# Tuning a minibinder against a putative Actinomycetes enzyme

The starting design was an 88-residue minibinder that rested two helices against its target, a putative enzyme from Actinomycetes (the sequence may cover just one domain). All structures and binding outcomes here are computed predictions, not assay results.

Target: MLVDGLDVARHGREVRRRVGFVFTDPAAQLVMPTAVEDVALSLRRTHRDKDVRRRAALQVLADAGLDGLGDRSVHGLSGGQRQLLALAGVLATDPSLLVADEPTTLLDLGNSRRVGDLLLGLPQQLVLVTHDLELAARCDRALLVTDGRVVADGAAREVVEHYRRVA

Starting binder: RRPLFDDDDAEEFLRFLQSLAARSPEARRAIERHFGGSDDPRRFDRDAVRDFLADLRARGLISDPQYERLDRLFGGADAYDDYYADDQ

Structure prediction before any mutation:
Amino acid sequence: MLVDGLDVARHGREVRRRVGFVFTDPAAQLVMPTAVEDVALSLRRTHRDKDVRRRAALQVLADAGLDGLGDRSVHGLSGGQRQLLALAGVLATDPSLLVADEPTTLLDLGNSRRVGDLLLGLPQQLVLVTHDLELAARCDRALLVTDGRVVADGAAREVVEHYRRVA
Amino acid sequence: RRPLFDDDDAEEFLRFLQSLAARSPEARRAIERHFGGSDDPRRFDRDAVRDFLADLRARGLISDPQYERLDRLFGGADAYDDYYADDQ
């Protein structure tokens, strides 16, 4: 029926962009058995020395709020921790544009806020697809898409308030 | 010519294979089909890895996002990647 996701875009240069993707279910994106190994996989092109790469991966994890969890099995992490891990791995590739597809939909409120805070605090451009209206309202601009068509476009707070009145 | 993994890439790929095989007998059989009895991952070529990852995806053993990530990291033409460029 109706797709109620808000496309929230932060626009910038696109000519030479390396795009990072964060998916709804981090299990669909994570591939290595431990957290540090999964992040290290994303660092292999920029950190060729194995020991340097591991240390960099541990720092990436710490910056994402996952310090101390590097040797933890990915399957032993909470859903919120796995989503932070997936985001950390994407950021480790040094993208200039980040696209996040429903990144908080499977998370409880506390983990949704933690992932949202990390995403919105990043310096990269962010394109966010979400049904999480509190998260959407915190962005600069929102597009309301219904049946494949943009039906509202404006300041994110205003678009979200409009959507709440007519939903 | 088919490229070979460097030593660190081979170790990371082997860790992935070992983890996958431990969780899925079907994946273990796919590993055996594509890589046989070779224990030296430095002999994996990127074409064989691409075919293997496509097979896993077709069998539903990895997701589309996992496939894209693994293919980019292990199966892609890494020497050709124009990773990023300044706007020049």

On binder helix 1, D8, D9, E11 and E12 formed salt bridges with the target's R44, K50 and R53, while R15 paired with target E37. On helix 4, Q66 and R69 hydrogen-bonded to the target's backbone, as did nearby S63. The binder's F16 and L70 lay against target V31, and its L73 and F74 against target L41.

Each trial mutated the best binder so far, called the reference, and was compared with it.

## Trial 1: Q66E/A85P

The calculation disfavored Q66E/A85P. Binder Q66 had hydrogen-bonded to the backbone of target A27 and L30. Glutamate, which lacks the amide's donor group, lost those bonds, and the binder shifted. That is a plausible cause, since position 85 had no steady contact either way.

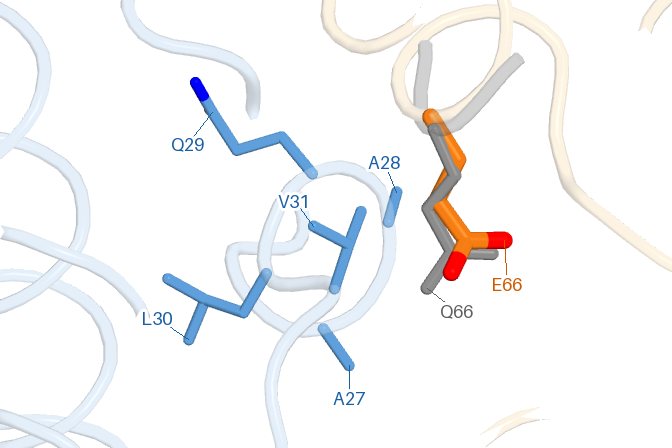
Q66E beside target A27 to V31, with the old side chain gray, the new one orange and target residues blue. These views use one predicted model apiece and draw its polar contacts as dashes; only those that persist from model to model count as bonds in the text.

## Trial 2: E12D/S38Q

E12D/S38Q was favored and became the reference. The shorter D12 still touched target L41 but gave up the salt bridge to R53, while binder position 38 stayed off the interface. The pose moved, and binder R23 gained a hydrogen bond to target H75. Neither mutation can be credited alone.

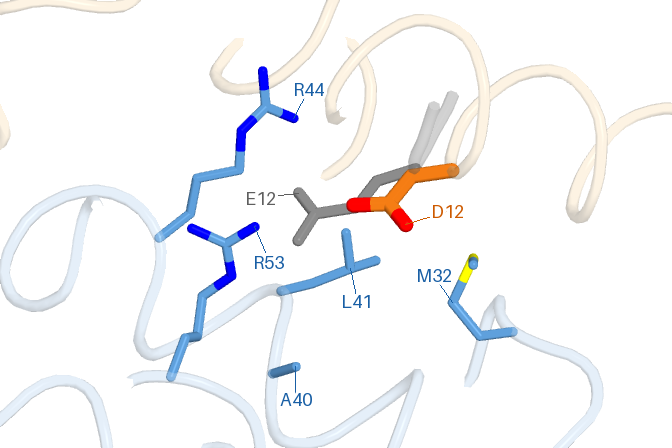
E12D near target L41, R44 and R53.

## Trial 3: S19V/R23S

This pair was disfavored by the calculation. Valine sat against target P33 as serine had, but the short S23 no longer engaged target H75, and the pose changed. Either that loss or valine's branched shape could have contributed.

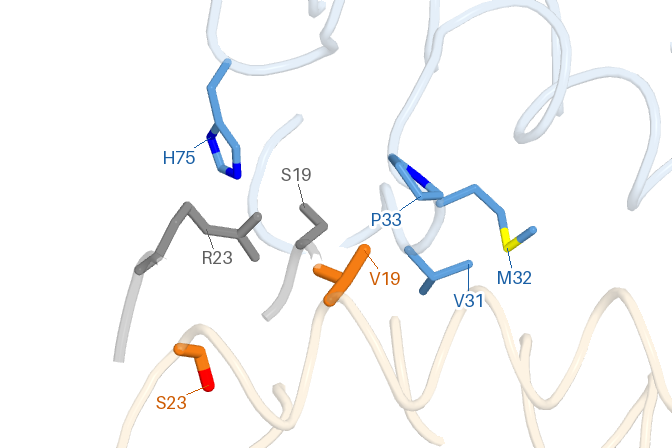
S19V and R23S with target P33 and H75.

## Trial 4: P65I/D81K

P65I/D81K made little difference, so the reference stayed. Isoleucine kept proline's contact with target F23 and added Q29, while position 81 had no steady partner with either charge. Elsewhere, binder F16 left target V31, and binder R23 lost its hydrogen bond to H75.

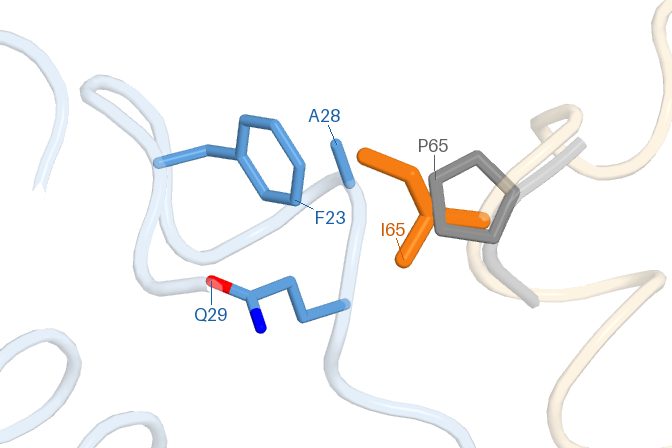
P65I next to target F23, A28 and Q29.

## Trial 5: D78A/A79G

The calculation was indifferent to D78A/A79G, which was not kept. Both loop positions lacked steady target contacts before and after, so trimming them removed nothing obvious from the interface.

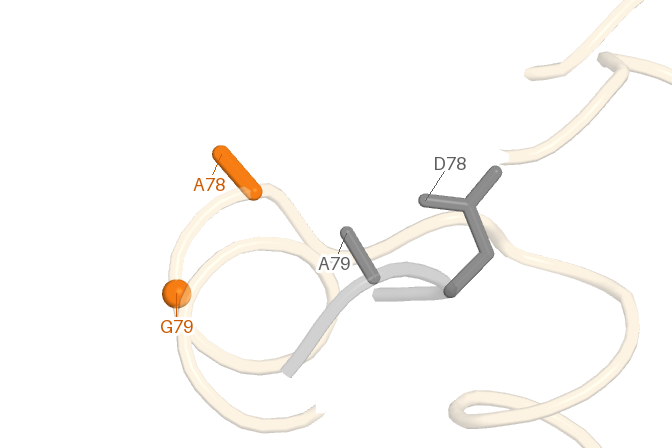
D78A and A79G, with the old binder laid onto the new pose and no target residue close enough to draw.

## Trial 6: S63D/Q66F

S63D/Q66F was strongly disfavored. Binder S63 and Q66 had hydrogen-bonded to the backbone of target A27, A28 and L30, and neither replacement side chain is a good donor. The mutant could not be placed reliably on the target, so this explanation rests on chemistry alone.

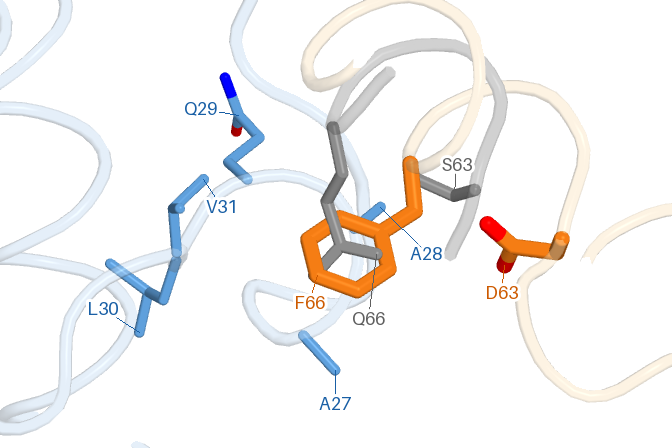
Q66F and S63D with target A27 to V31.

## Trial 7: E11I/R69Y

The calculation came down heavily against E11I/R69Y. Binder R69 had formed a salt bridge with target D38 and hydrogen bonds to S42 and the backbone of Q29 and D38. Tyrosine, neutral and stiffer, only grazed Q29, S42 and T93. Isoleucine also dropped E11's salt bridge to target K50, and the shifted binder lost further helix 1 contacts.

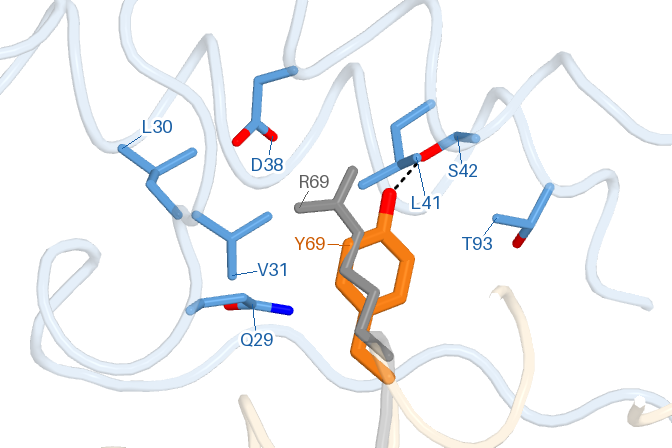
R69Y among target Q29, D38, S42 and T93.

## Trial 8: R23H/Q66Y

R23H/Q66Y was disfavored. Histidine preserved arginine's contacts with target H75. Tyrosine kept the backbone bond to target L30 but not to A27, while binder S63 came away from A28 and binder R69 lost its bond to the D38 backbone. The ring may have disturbed this polar network more than new packing elsewhere could repay.

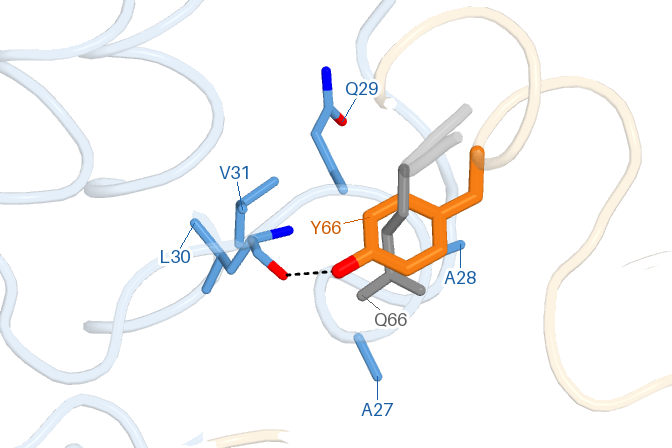
Q66Y against target A27 to V31.

## Trial 9: L73F/F74L

Swapping these neighbors left the prediction about level, and the reference stood. F73 added target R44 to leucine's contact with L41, while L74 lost what had been only a glancing touch. The binder's D8 to R53 salt bridge also disappeared, with no clear net cost.

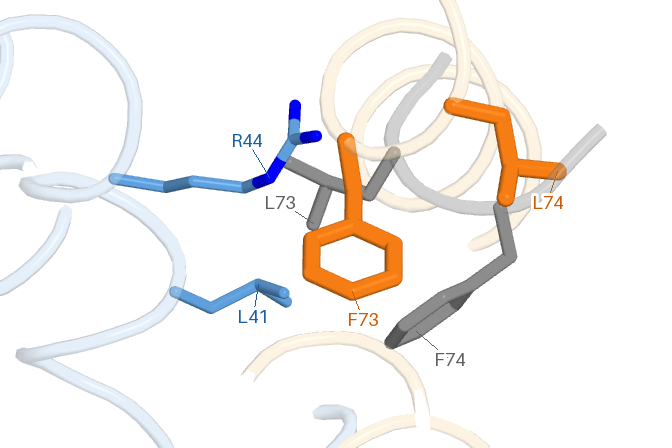
L73F and F74L beside target L41 and R44.

## Trial 10: R15Y/S63V

R15Y/S63V was disfavored by a wide margin. Tyrosine lay against target M32, P33 and E37 but could not reproduce arginine's salt bridge to E37. Valine still touched target A28, without serine's hydrogen bond. The binder moved, leaving H75 behind, and either lost polar link could have been responsible.

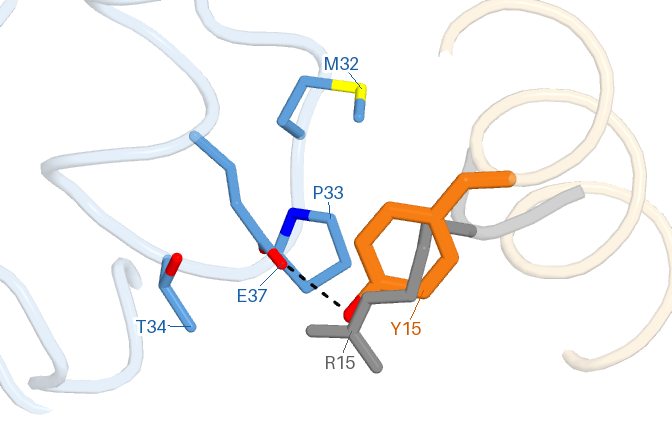
R15Y alongside target M32, P33 and E37.

## Trial 11: L70V/D81E

Neither favored nor disfavored, L70V/D81E was set aside. The smaller valine still reached target V31, and position 81 remained without a steady partner. Binder R23 again lost its hydrogen bond to target H75, suggesting that this bond was dispensable.

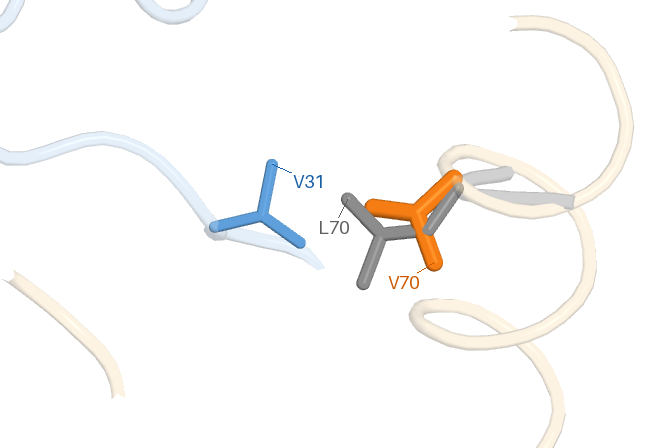
L70V facing target V31.

## Trial 12: D9E/D87A

The calculation favored D9E/D87A, making it the new reference. E9 still leaned on target R44 but lacked aspartate's salt bridge, and position 87 had no steady contact in either form. The contacts do not explain the gain.

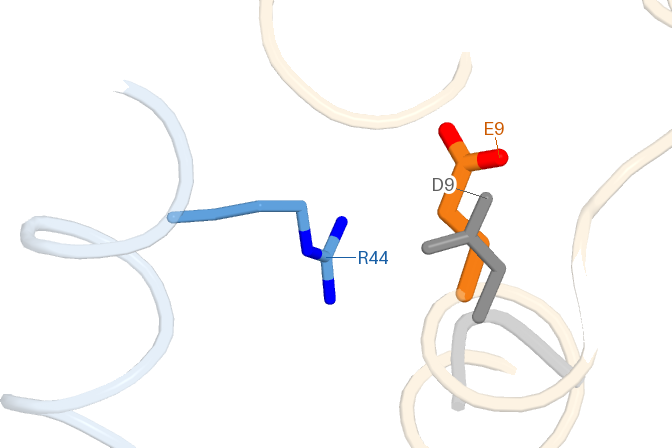
D9E beside target R44.

## Trial 13: L4Y/L73N

L4Y/L73N was favored and carried forward. Binder position 4 stayed clear of the target. Asparagine touched target R44 as well as leucine's partner L41, while binder D8 gained a salt bridge to R44 and binder P65 reached Q29. A polar residue may suit this charged edge, though the trial did not separate the mutations.

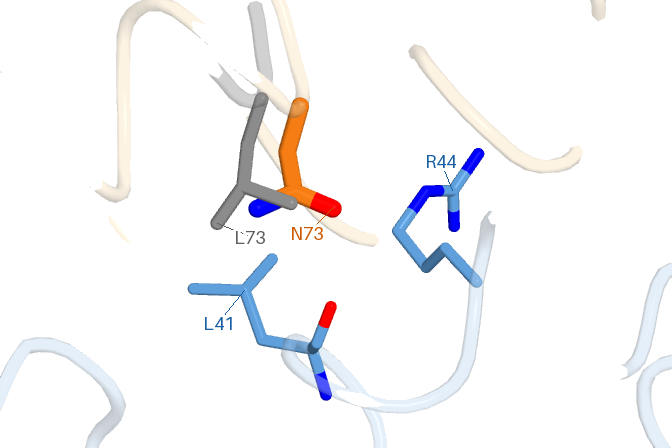
L73N with target L41 and R44.

## Trial 14: S19A/P65T

With S19A/P65T the prediction hardly moved, and the reference was retained. Alanine kept the contact with target P33, and threonine those with target F23 and Q29. Serine's hydroxyl and proline's ring both seemed optional, even as binder R23 parted from H75.

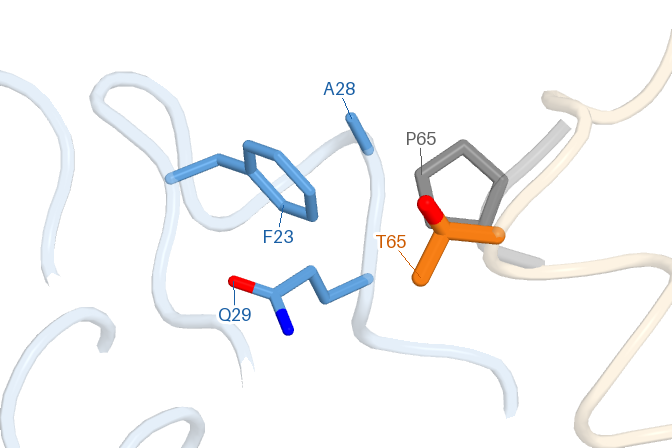
P65T near target F23, A28 and Q29.

## Trial 15: R15N/D82Y

R15N/D82Y was disfavored by the calculation. Asparagine hydrogen-bonded to target E37 but lost arginine's salt bridge and its contact with P33. Position 82 stayed off the interface. Together with R15Y, this suggested that a long, positive side chain suits binder position 15.

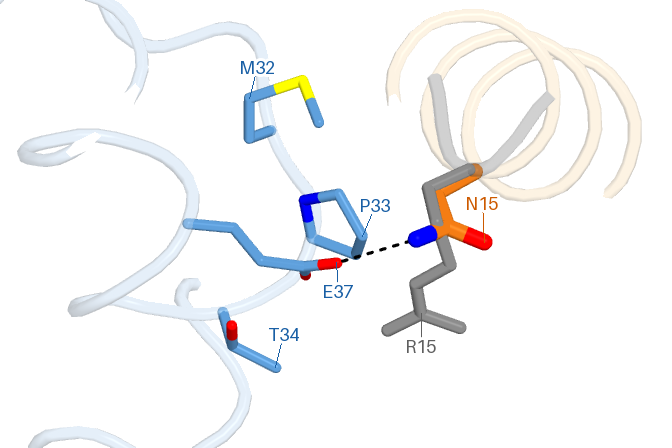
R15N with target P33 and E37.

## Trial 16: E11S/F74V

E11S/F74V came out roughly even and was not adopted. Serine gave up the salt bridge to target K50, and valine lost phenylalanine's contact with target L41, although binder R69 gained packing on V31 and L41. Tolerating the loss of E11 pointed to R69Y as the likelier problem in trial 7.

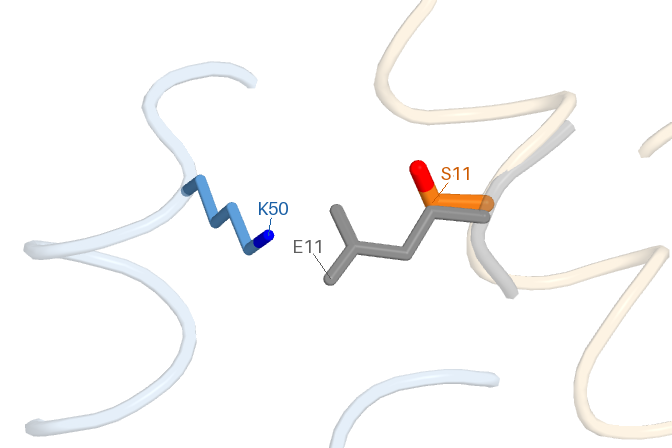
E11S and target K50.

## Trial 17: F16Y/A87Q

The calculation showed no real preference for F16Y/A87Q, leaving the reference in place. Tyrosine covered target V31 as phenylalanine had, apparently with room for its hydroxyl. Position 87 still made no steady contact.

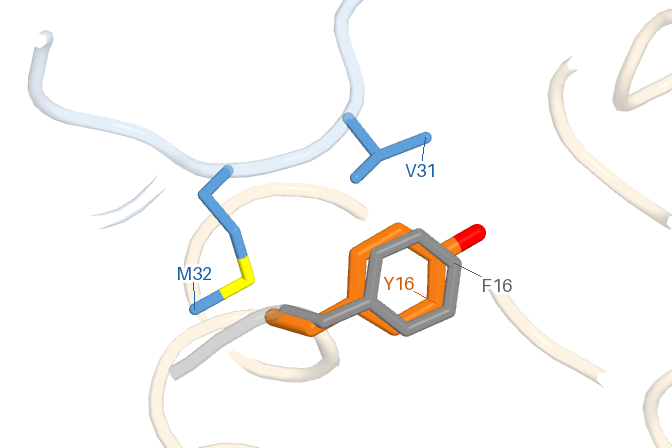
F16Y against target V31 and M32.

## Trial 18: R23Y/L70Y

R23Y/L70Y was sharply disfavored. Y23 touched target H75 without arginine's hydrogen bond, and Y70 still met V31, but binder P65 lost Q29 and binder N73 lost R44. Because the H75 bond had vanished harmlessly before, crowding by the larger Y70 is a plausible, unproven cause.

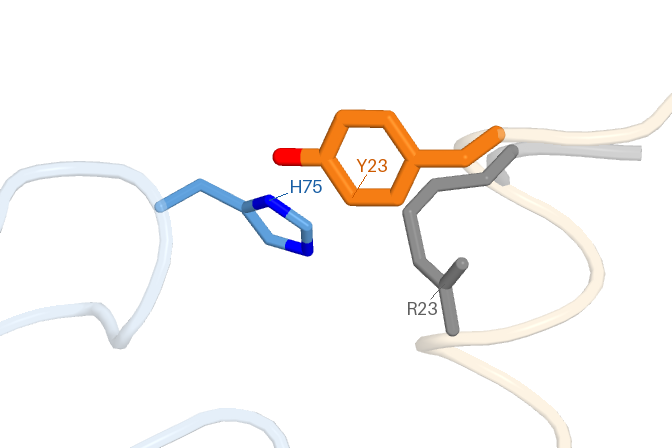
R23Y beside target H75.

## The final design

The best design came from trial 13 and carried L4Y/D9E/E12D/S38Q/L73N/D87A. The calculation favored it strongly over the start and gave it a confident interface, in which binder D8 paired with target R44 and R53, D12 with R44, and D81 with R45.

Final binder: RRPYFDDDEAEDFLRFLQSLAARSPEARRAIERHFGGQDDPRRFDRDAVRDFLADLRARGLISDPQYERLDRNFGGADAYDDYYADAQ

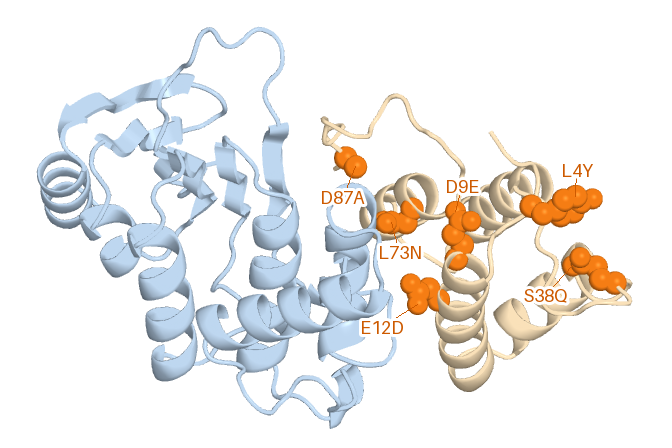
The final complex, with the target pale blue, the binder pale orange and side chains that differ from the start as orange spheres.

## What this target wants

Since mutations came in pairs, these preferences are inferences. The predictions favor hydrogen-bond donors fitted to the target's backbone from A27 to L30: serine at binder position 63 and glutamine at 66. They also favor arginines at binder positions 69 and 15, facing target D38 and E37. Every trial that replaced any of these residues was disfavored.

Around that core, the favored designs kept acidic helix 1 residues near target R44 and R53, though individual salt bridges came and went. Target V31 accepted phenylalanine or tyrosine at binder position 16 and leucine or valine at 70. Small residues suited position 19, asparagine suited 73, and positions 11, 65 and 74 were forgiving. Arginine remained the safest choice at binder position 23, even though its bond to target H75 seemed optional.

Above all, the predictions argue against aromatic rings at binder positions 15, 66 and 69, and probably 70, and against removing the donors at 63 and 66.